The target is a TF-B3 domain-containing protein from Sesamum, the sesame genus; B3 domains are best known as DNA-binding modules of plant transcription factors. The binder is a 63-residue helical miniprotein. Every structure and every outcome below comes from a prediction model, and none has been tested at the bench.

Target sequence: MGMAARAESKAKGKGGRRRGRPKNTFSTIGAEFFKVFLPHLTSHHLMIPPDFVKKCHRIIKERVTLKDTNGKKWHVDVEKTAKGSVFLKNGWPSFVAHHCLTPGDFLLFHYDGNYSFIVKIFGTNGCKKEPPPPPTTHVKIEPEI
Starting binder sequence: SYRAEIVRILDRISDPQQRMFFRIMESLTGIPAFSRASLGRMSESQLANVARYARSFAKELSQ

Folding the sequences together gives this model.
């Protein structure tokens, strides 16, 4: 319930179009979490924060889809340990490699419904990193400027 | 208050970390050039969400 208590006043939980009005453009509904990319800890798997798991376990199945801002998708297996920790595992390293994640990059996971998360990446200089273009003419990923 | 909580969290992190948080808030809210001033124009429910983001951000920084 808790999240739904605000639905009566702000029933727009989807990224629905607010007409670029200057007043209240912020969506009040959504399940998000942050992770910092630390190669030693997160290159091969990524622990979903325990607070997110506790609040939102119903939307975490044995497999989730990660999407970048270009719309490219990664199907990633979810592993739950005996102690209840939850990790993104098989498929996660492909996301890491594709986006050339570097130490200190911040990742914002925003639940998008349908067991999917949109992932936005912010570099250590505070600028949003754009995903590399799809490989249509060359496959070499260019470093960010 | 949520605003006071957000300010307290921001005051404990570095300027580059605050800048990163504001860029993330800009992406989430659509408010361009999100800053401390933006907090004064937000509703209590919006501030509650920003406070939740600020807590989660700071927790992740302590890694």

The site on the target is a greasy patch with a charged rim. Target residues F34, F106, L108 and F122 lie on strands and form the patch. Around them sit target E32, K35 and K120, also on strands, D51 and K55 on a helix, and two loop stretches, T28 to G30 and G123 to K128.

The starting binder is modelled to cover this site with helices 2 and 4. From helix 2, binder I24 packs on target F34 and F122, L28 on L108, and M20 on F106, while S27 hydrogen-bonds to K120. From helix 4, binder F57 and L61 pack on F106, Y53 reaches F26, E32 and F34, and E60 forms a salt bridge with K35. This design is the first parent; each trial changes the current parent, and a variant replaces it only if it is predicted to be better.

Trial 1 makes one replacement on helix 4, N49L. N49L is likely, relative to the parent, detrimental to binding the target. In the parent, binder N49 packs against target F26 at the edge of the site. With leucine the model finds no placement it trusts, so there are no new contacts to read. Perhaps a polar side chain suits this edge better than a greasy one. The parent stays.

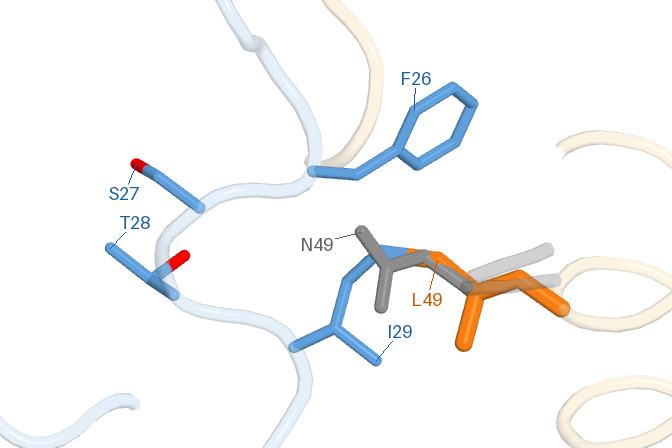
Close-up of N49L, with the old side chain in gray, the new one in orange and target residues F26, S27, T28 and I29 in blue. These views use one predicted model apiece and draw its polar contacts as dashes; the text goes by what most predictions agree on, which may be fewer bonds.

Trial 2 makes two replacements, S27K on helix 2 and F57H on helix 4. Predicted affinity for the S27K + F57H variant goes down, and by a lot. Binder S27 hydrogen-bonds to target K120, and binder F57 packs on F106; neither contact can be traced in the variant, which has no reliable pose. Lysine at 27 would bring positive charge towards the positive K120, and histidine is more polar than phenylalanine. The two effects can't be separated here. The parent stays.

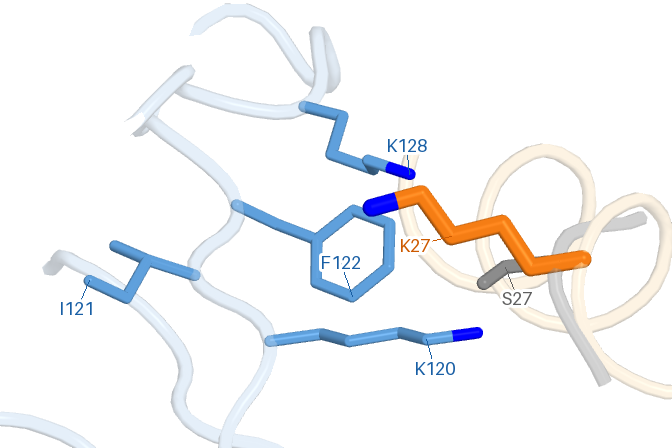
Close-up of S27K, laid onto the earlier design's pose, with target residues K120, I121, F122 and K128.

Trial 3 makes three replacements: L28S on helix 2, with Y53F and E60D on helix 4. The predicted effect of L28S + Y53F + E60D on binding is strongly negative. In the parent, binder L28 packs on target L108, Y53 hydrogen-bonds to E32, and E60 pairs with K35 while its side chain hydrogen-bonds to the backbone of V36. The variant's binding mode is unresolved. Each change plausibly weakens something: serine is less greasy, phenylalanine lacks the hydroxyl, and aspartate is shorter. Which matters most is open, and the parent stays.

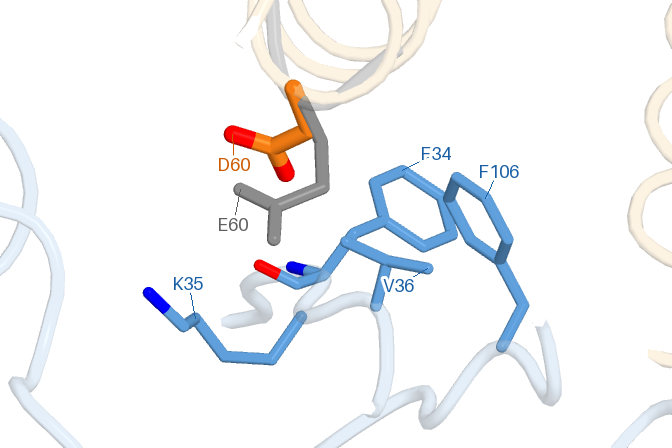
Close-up of E60D, laid onto the earlier design's pose, with target residues F34, K35, V36 and F106.

Trial 4 makes a single replacement on helix 4, F57A. Comment attached to F57A: seems, in the model, to hurt binding badly. Binder F57 packs on target F106, and alanine removes the whole ring. No dependable pose comes back. Because nothing else changes, the loss belongs to this position, and the likely reason is missing greasy surface against F106. The parent stays.

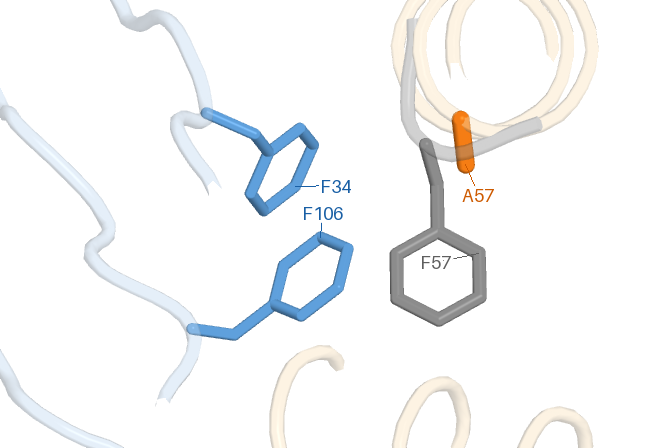
Close-up of F57A, laid onto the earlier design's pose, with target residues F34 and F106.

Trial 5 makes three replacements: R19D and R23M on helix 2, and L61A on helix 4. Of the two, the parent and the R19D + R23M + L61A variant, the better predicted binder of the target is the parent, by a wide margin. There, binder R19 only grazes target N125, R23 packs on F122 and G126, and L61 packs on F106. The variant gives no interface to compare. Alanine at 61 leaves less to cover F106, which may contribute, but the three changes can't be told apart. The parent stays.

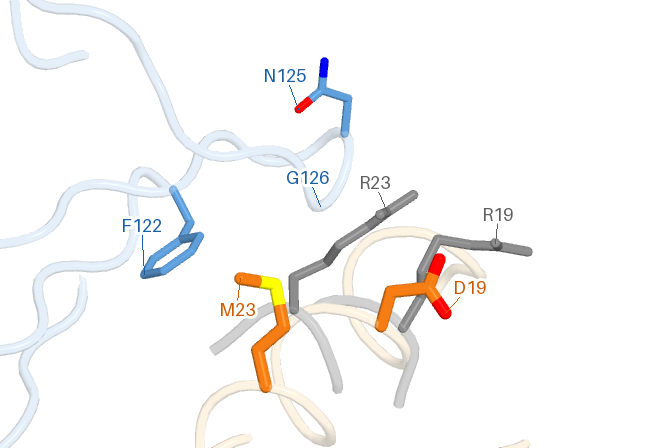
Close-up of R23M and R19D, with target residues F122, N125 and G126.

Trial 6 makes three replacements: S27W on helix 2, G40E on helix 3 and Y53K on helix 4. S27W + G40E + Y53K is likely, relative to the parent, beneficial for binding the target. Binder W27 now packs on target L108, H110 and K120, where serine made one hydrogen bond. K53 gives up the tyrosine's packing on F26 and F34 but forms a salt bridge with E32. E40 has no steady contact, as G40 had none. The binder also shifts: I24 gains L108, while R23 loses F122, L28 loses L108 and T29 loses F26. Broad aromatic cover and a matched charge are plausible reasons, though the gain can't be divided. This variant becomes the parent.

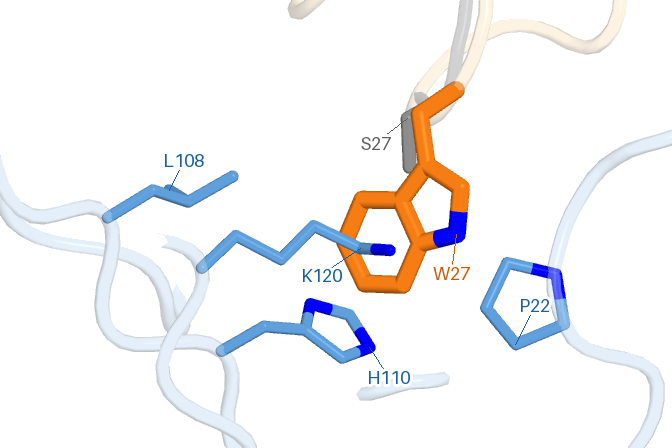
Close-up of S27W, with the old binder laid onto the new pose and target residues P22, L108, H110 and K120.

Trial 7 makes two replacements, R23A on helix 2 and F57E on helix 4. Predicted affinity for the R23A + F57E variant goes down sharply. In the shifted pose, binder R23 packs on target C127, and F57 packs on both F34 and F106. The model can't place the variant with confidence. A negative charge facing two phenylalanines is a poor match, which may explain much of the drop, but R23A is not tested alone. The parent stays.

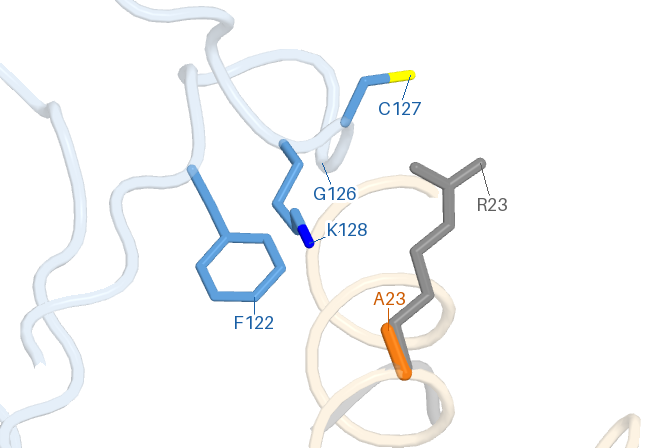
Close-up of R23A, laid onto the earlier design's pose, with target residues F122, G126, C127 and K128.

Trial 8 makes two replacements, R23K on helix 2 and M42L in a loop. The predicted effect of R23K + M42L on binding is positive. Binder K23 leaves target C127 and makes only slight contact with F122 and G126. L42 packs on F26, which M42 did not steadily touch. The pose moves again, with binder T29 back on F26 and K53 now against I29. The added greasy contact at F26 may help, but the two replacements arrive together and share the result. This variant becomes the parent.

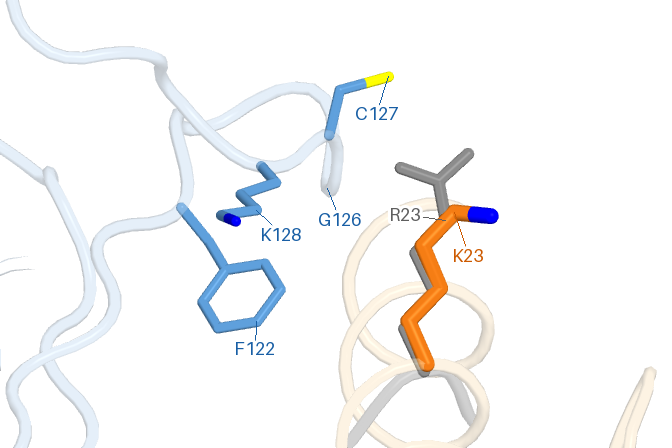
Close-up of R23K, with target residues F122, G126, C127 and K128.

Trial 9 makes one replacement in the middle of helix 2, I24V. Comment attached to I24V: seems, by prediction, to hurt binding. Binder I24 packs on target F34, L108 and F122; V24 keeps the two phenylalanines and loses L108. L28 picks up L108, but K53 loses I29 and E60 loses F106. Valine is smaller than isoleucine, so it probably fills this greasy patch less well. The parent stays.

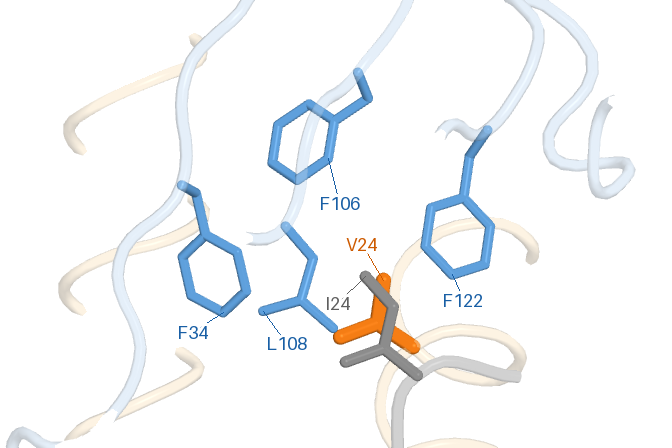
Close-up of I24V, with target residues F34, F106, L108 and F122.

Trial 10 makes two replacements, I24V again and L61F on helix 4. Of the two, the parent and the I24V + L61F variant, the better predicted binder of the target is the parent, and clearly so: the deficit is larger than with I24V alone. V24 again misses target L108. F61 keeps F106 and adds V36, so the contacts do not show why adding L61F goes with a deeper loss. The parent stays.

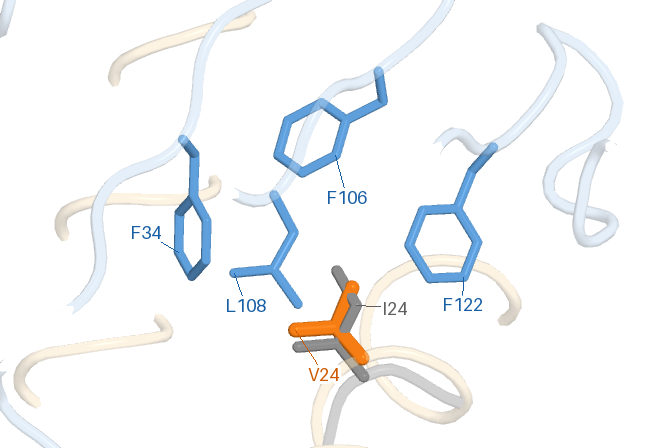
Close-up of I24V in the variant that also carries L61F, with target residues F34, F106, L108 and F122.

Trial 11 makes one replacement, L61W. L61W is likely, relative to the parent, detrimental to binding the target. Binder W61 still packs on target F106 and also reaches V36, so on contacts alone it looks no poorer. The side chain may simply be too bulky for this spot, but that is a guess the contacts don't settle. The parent stays.

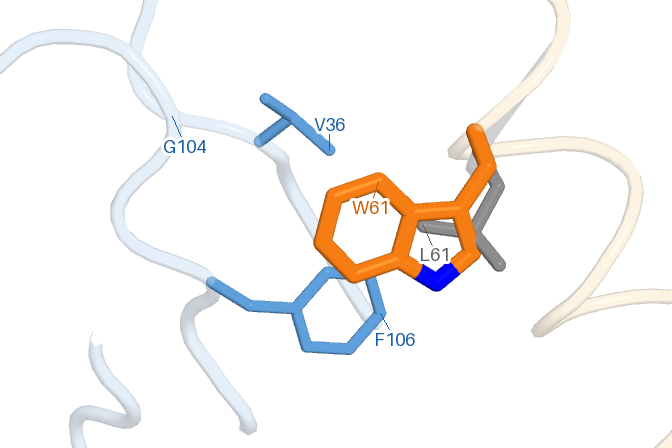
Close-up of L61W, with target residues V36, G104 and F106.

Trial 12 makes two replacements on helix 4, K53F and E60L. Predicted affinity for the K53F + E60L variant goes down, again by a large step. Binder K53 holds a salt bridge with target E32 and packs on I29 and F34; the side chain of E60 hydrogen-bonds to the backbone of V36. Phenylalanine and leucine can make neither polar contact, a likely reason for the fall, and the variant has no trustworthy pose. The share of each is unknown, and the parent stays.

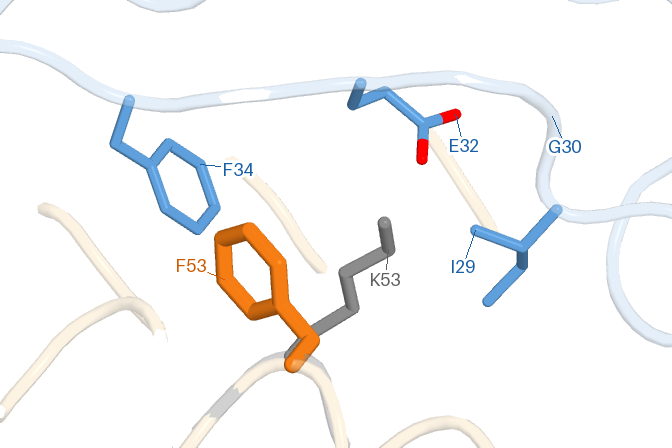
Close-up of K53F, laid onto the earlier design's pose, with target residues I29, G30, E32 and F34.

Trial 13 makes three replacements: L42P in the loop, with K53V and E60A on helix 4. The predicted effect of L42P + K53V + E60A on binding is strongly negative. The parent's packing of binder L42 on target F26, its K53 pairing with E32 and its E60 bond to the backbone of V36 are all put at risk, and no firm pose shows what survives. Valine and alanine carry no charge to replace what K53 and E60 offer, which fits the drop without proving its source. The parent stays.

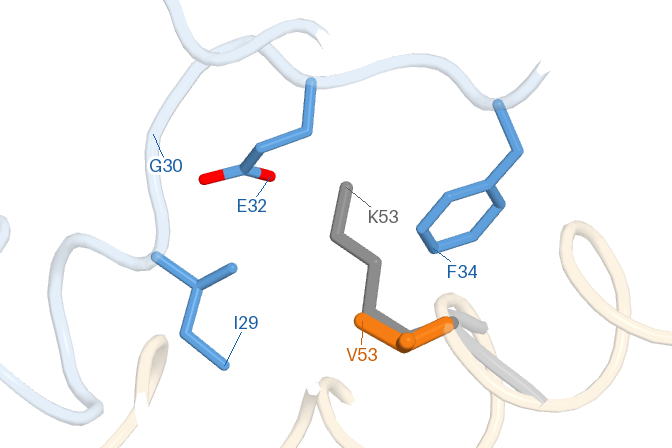
Close-up of K53V, laid onto the earlier design's pose, with target residues I29, G30, E32 and F34.

Trial 14 makes two replacements, M20I on helix 2 and K53R on helix 4. Comment attached to M20I + K53R: seems, in the model, to help binding. Binder I20 packs on the same target residues as M20 did, F106, F122 and G126. R53 keeps the salt bridge with E32 but drops the packing on I29 and F34. Nearby, the side chains of binder R19 and K23 now hydrogen-bond to the backbone of N125 and G126, and K23 packs on F122, while E60 loses F106. The new polar contacts along the loop may account for the gain. This variant becomes the parent.

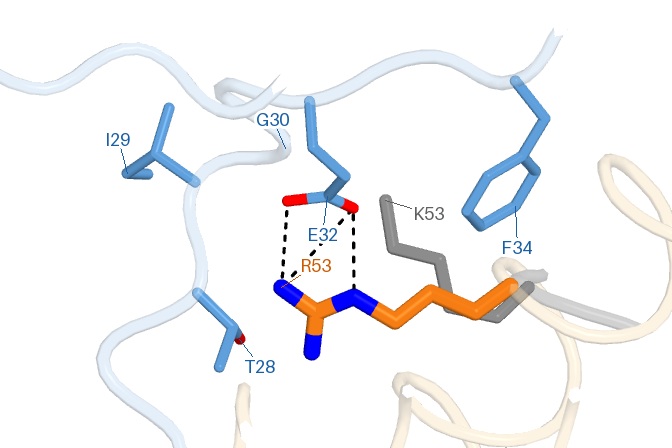
Close-up of K53R, with target residues T28, I29, G30, E32 and F34.

Trial 15 makes one replacement, R53K, which returns lysine to that position. Of the two, the parent and the R53K variant, the better predicted binder of the target is the variant. Binder K53 keeps the salt bridge with target E32 and packs on I29 once more, a modest contact that may be what tips the balance. The result also isolates an earlier change: this design differs from the parent of trial 13 only by M20I, and two successive gains separate them, so M20I is itself predicted to help. This variant becomes the parent.

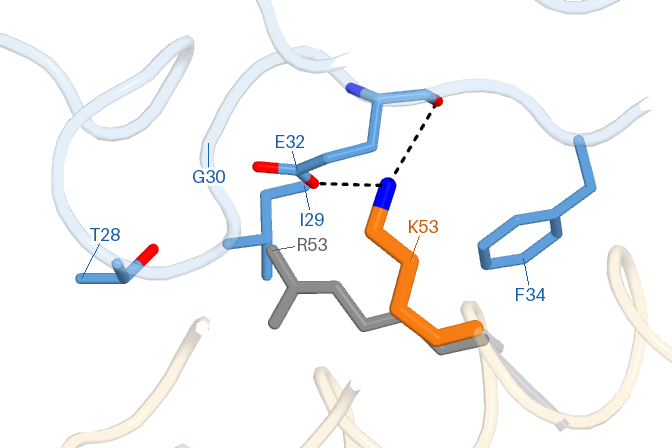
Close-up of R53K, with target residues T28, I29, G30, E32 and F34.

Trial 16 makes one replacement on helix 4, E60D. E60D is likely, relative to the parent, highly detrimental to binding the target. Binder E60 packs on target F34 and K35, and its side chain hydrogen-bonds to the backbone of V36. Aspartate has the same charge on a shorter side chain, so reach is the probable problem, although the variant has no confident pose to confirm it. The parent stays.

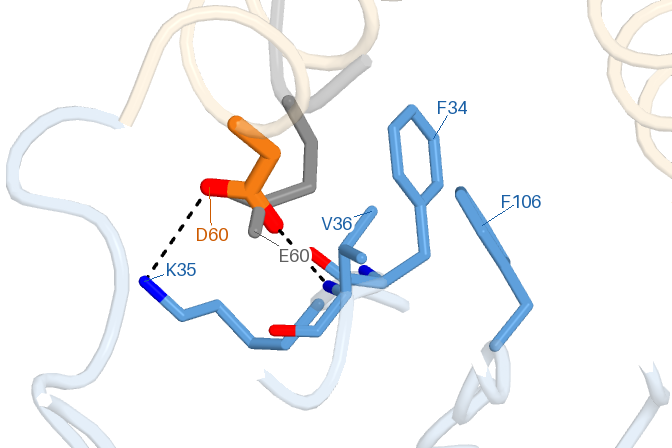
Close-up of E60D, with target residues F34, K35, V36 and F106.

The best design overall is therefore the one from trial 15. It carries M20I, R23K, S27W, G40E, M42L and Y53K, and is predicted to bind far better than the starting design.

Final binder sequence: SYRAEIVRILDRISDPQQRIFFKIMEWLTGIPAFSRASLERLSESQLANVARKARSFAKELSQ

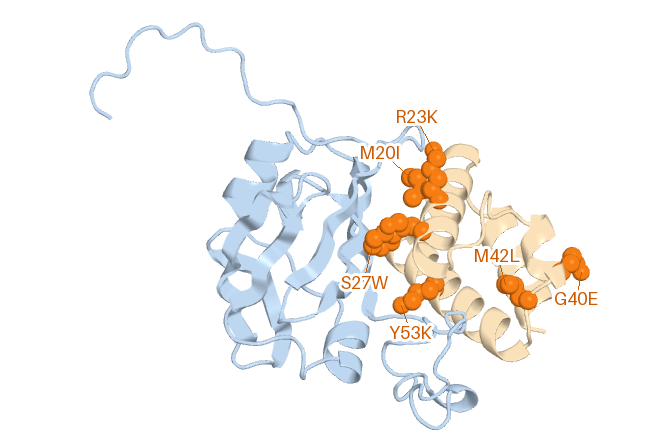
The whole final complex, with the target in pale blue, the binder in pale orange and the side chains that differ from the start as orange spheres.

What the predictions favor for this target is a greasy core with well-placed charges around it. On helix 2, binder position 24 wants isoleucine, since valine alone costs affinity in the model, and position 20 does better with isoleucine than methionine. Position 27 appears to suit a broad aromatic that covers target L108, H110, I118 and K120, though tryptophan was only tried in company; lysine there is doubtful. On helix 4, position 57 needs a large greasy ring against target F34 and F106, as alanine alone is heavily penalized. Position 61 favors leucine: tryptophan is worse by itself, and alanine and phenylalanine appear only in losing combinations.

The charged positions are just as particular. Binder position 53 favors a positive side chain that can pair with target E32, with lysine ahead of arginine; uncharged phenylalanine and valine appear only in variants that lose. Position 60 wants glutamate at its full length, since even aspartate alone is a large setback. Lysine at 23 fits the final interface, bonding to the backbone of target G126, but its own share of the gain is unproven. The things to avoid are trimming the greasy core, adding bulk at 61, placing a greasy leucine at 49, and shortening the acid at 60.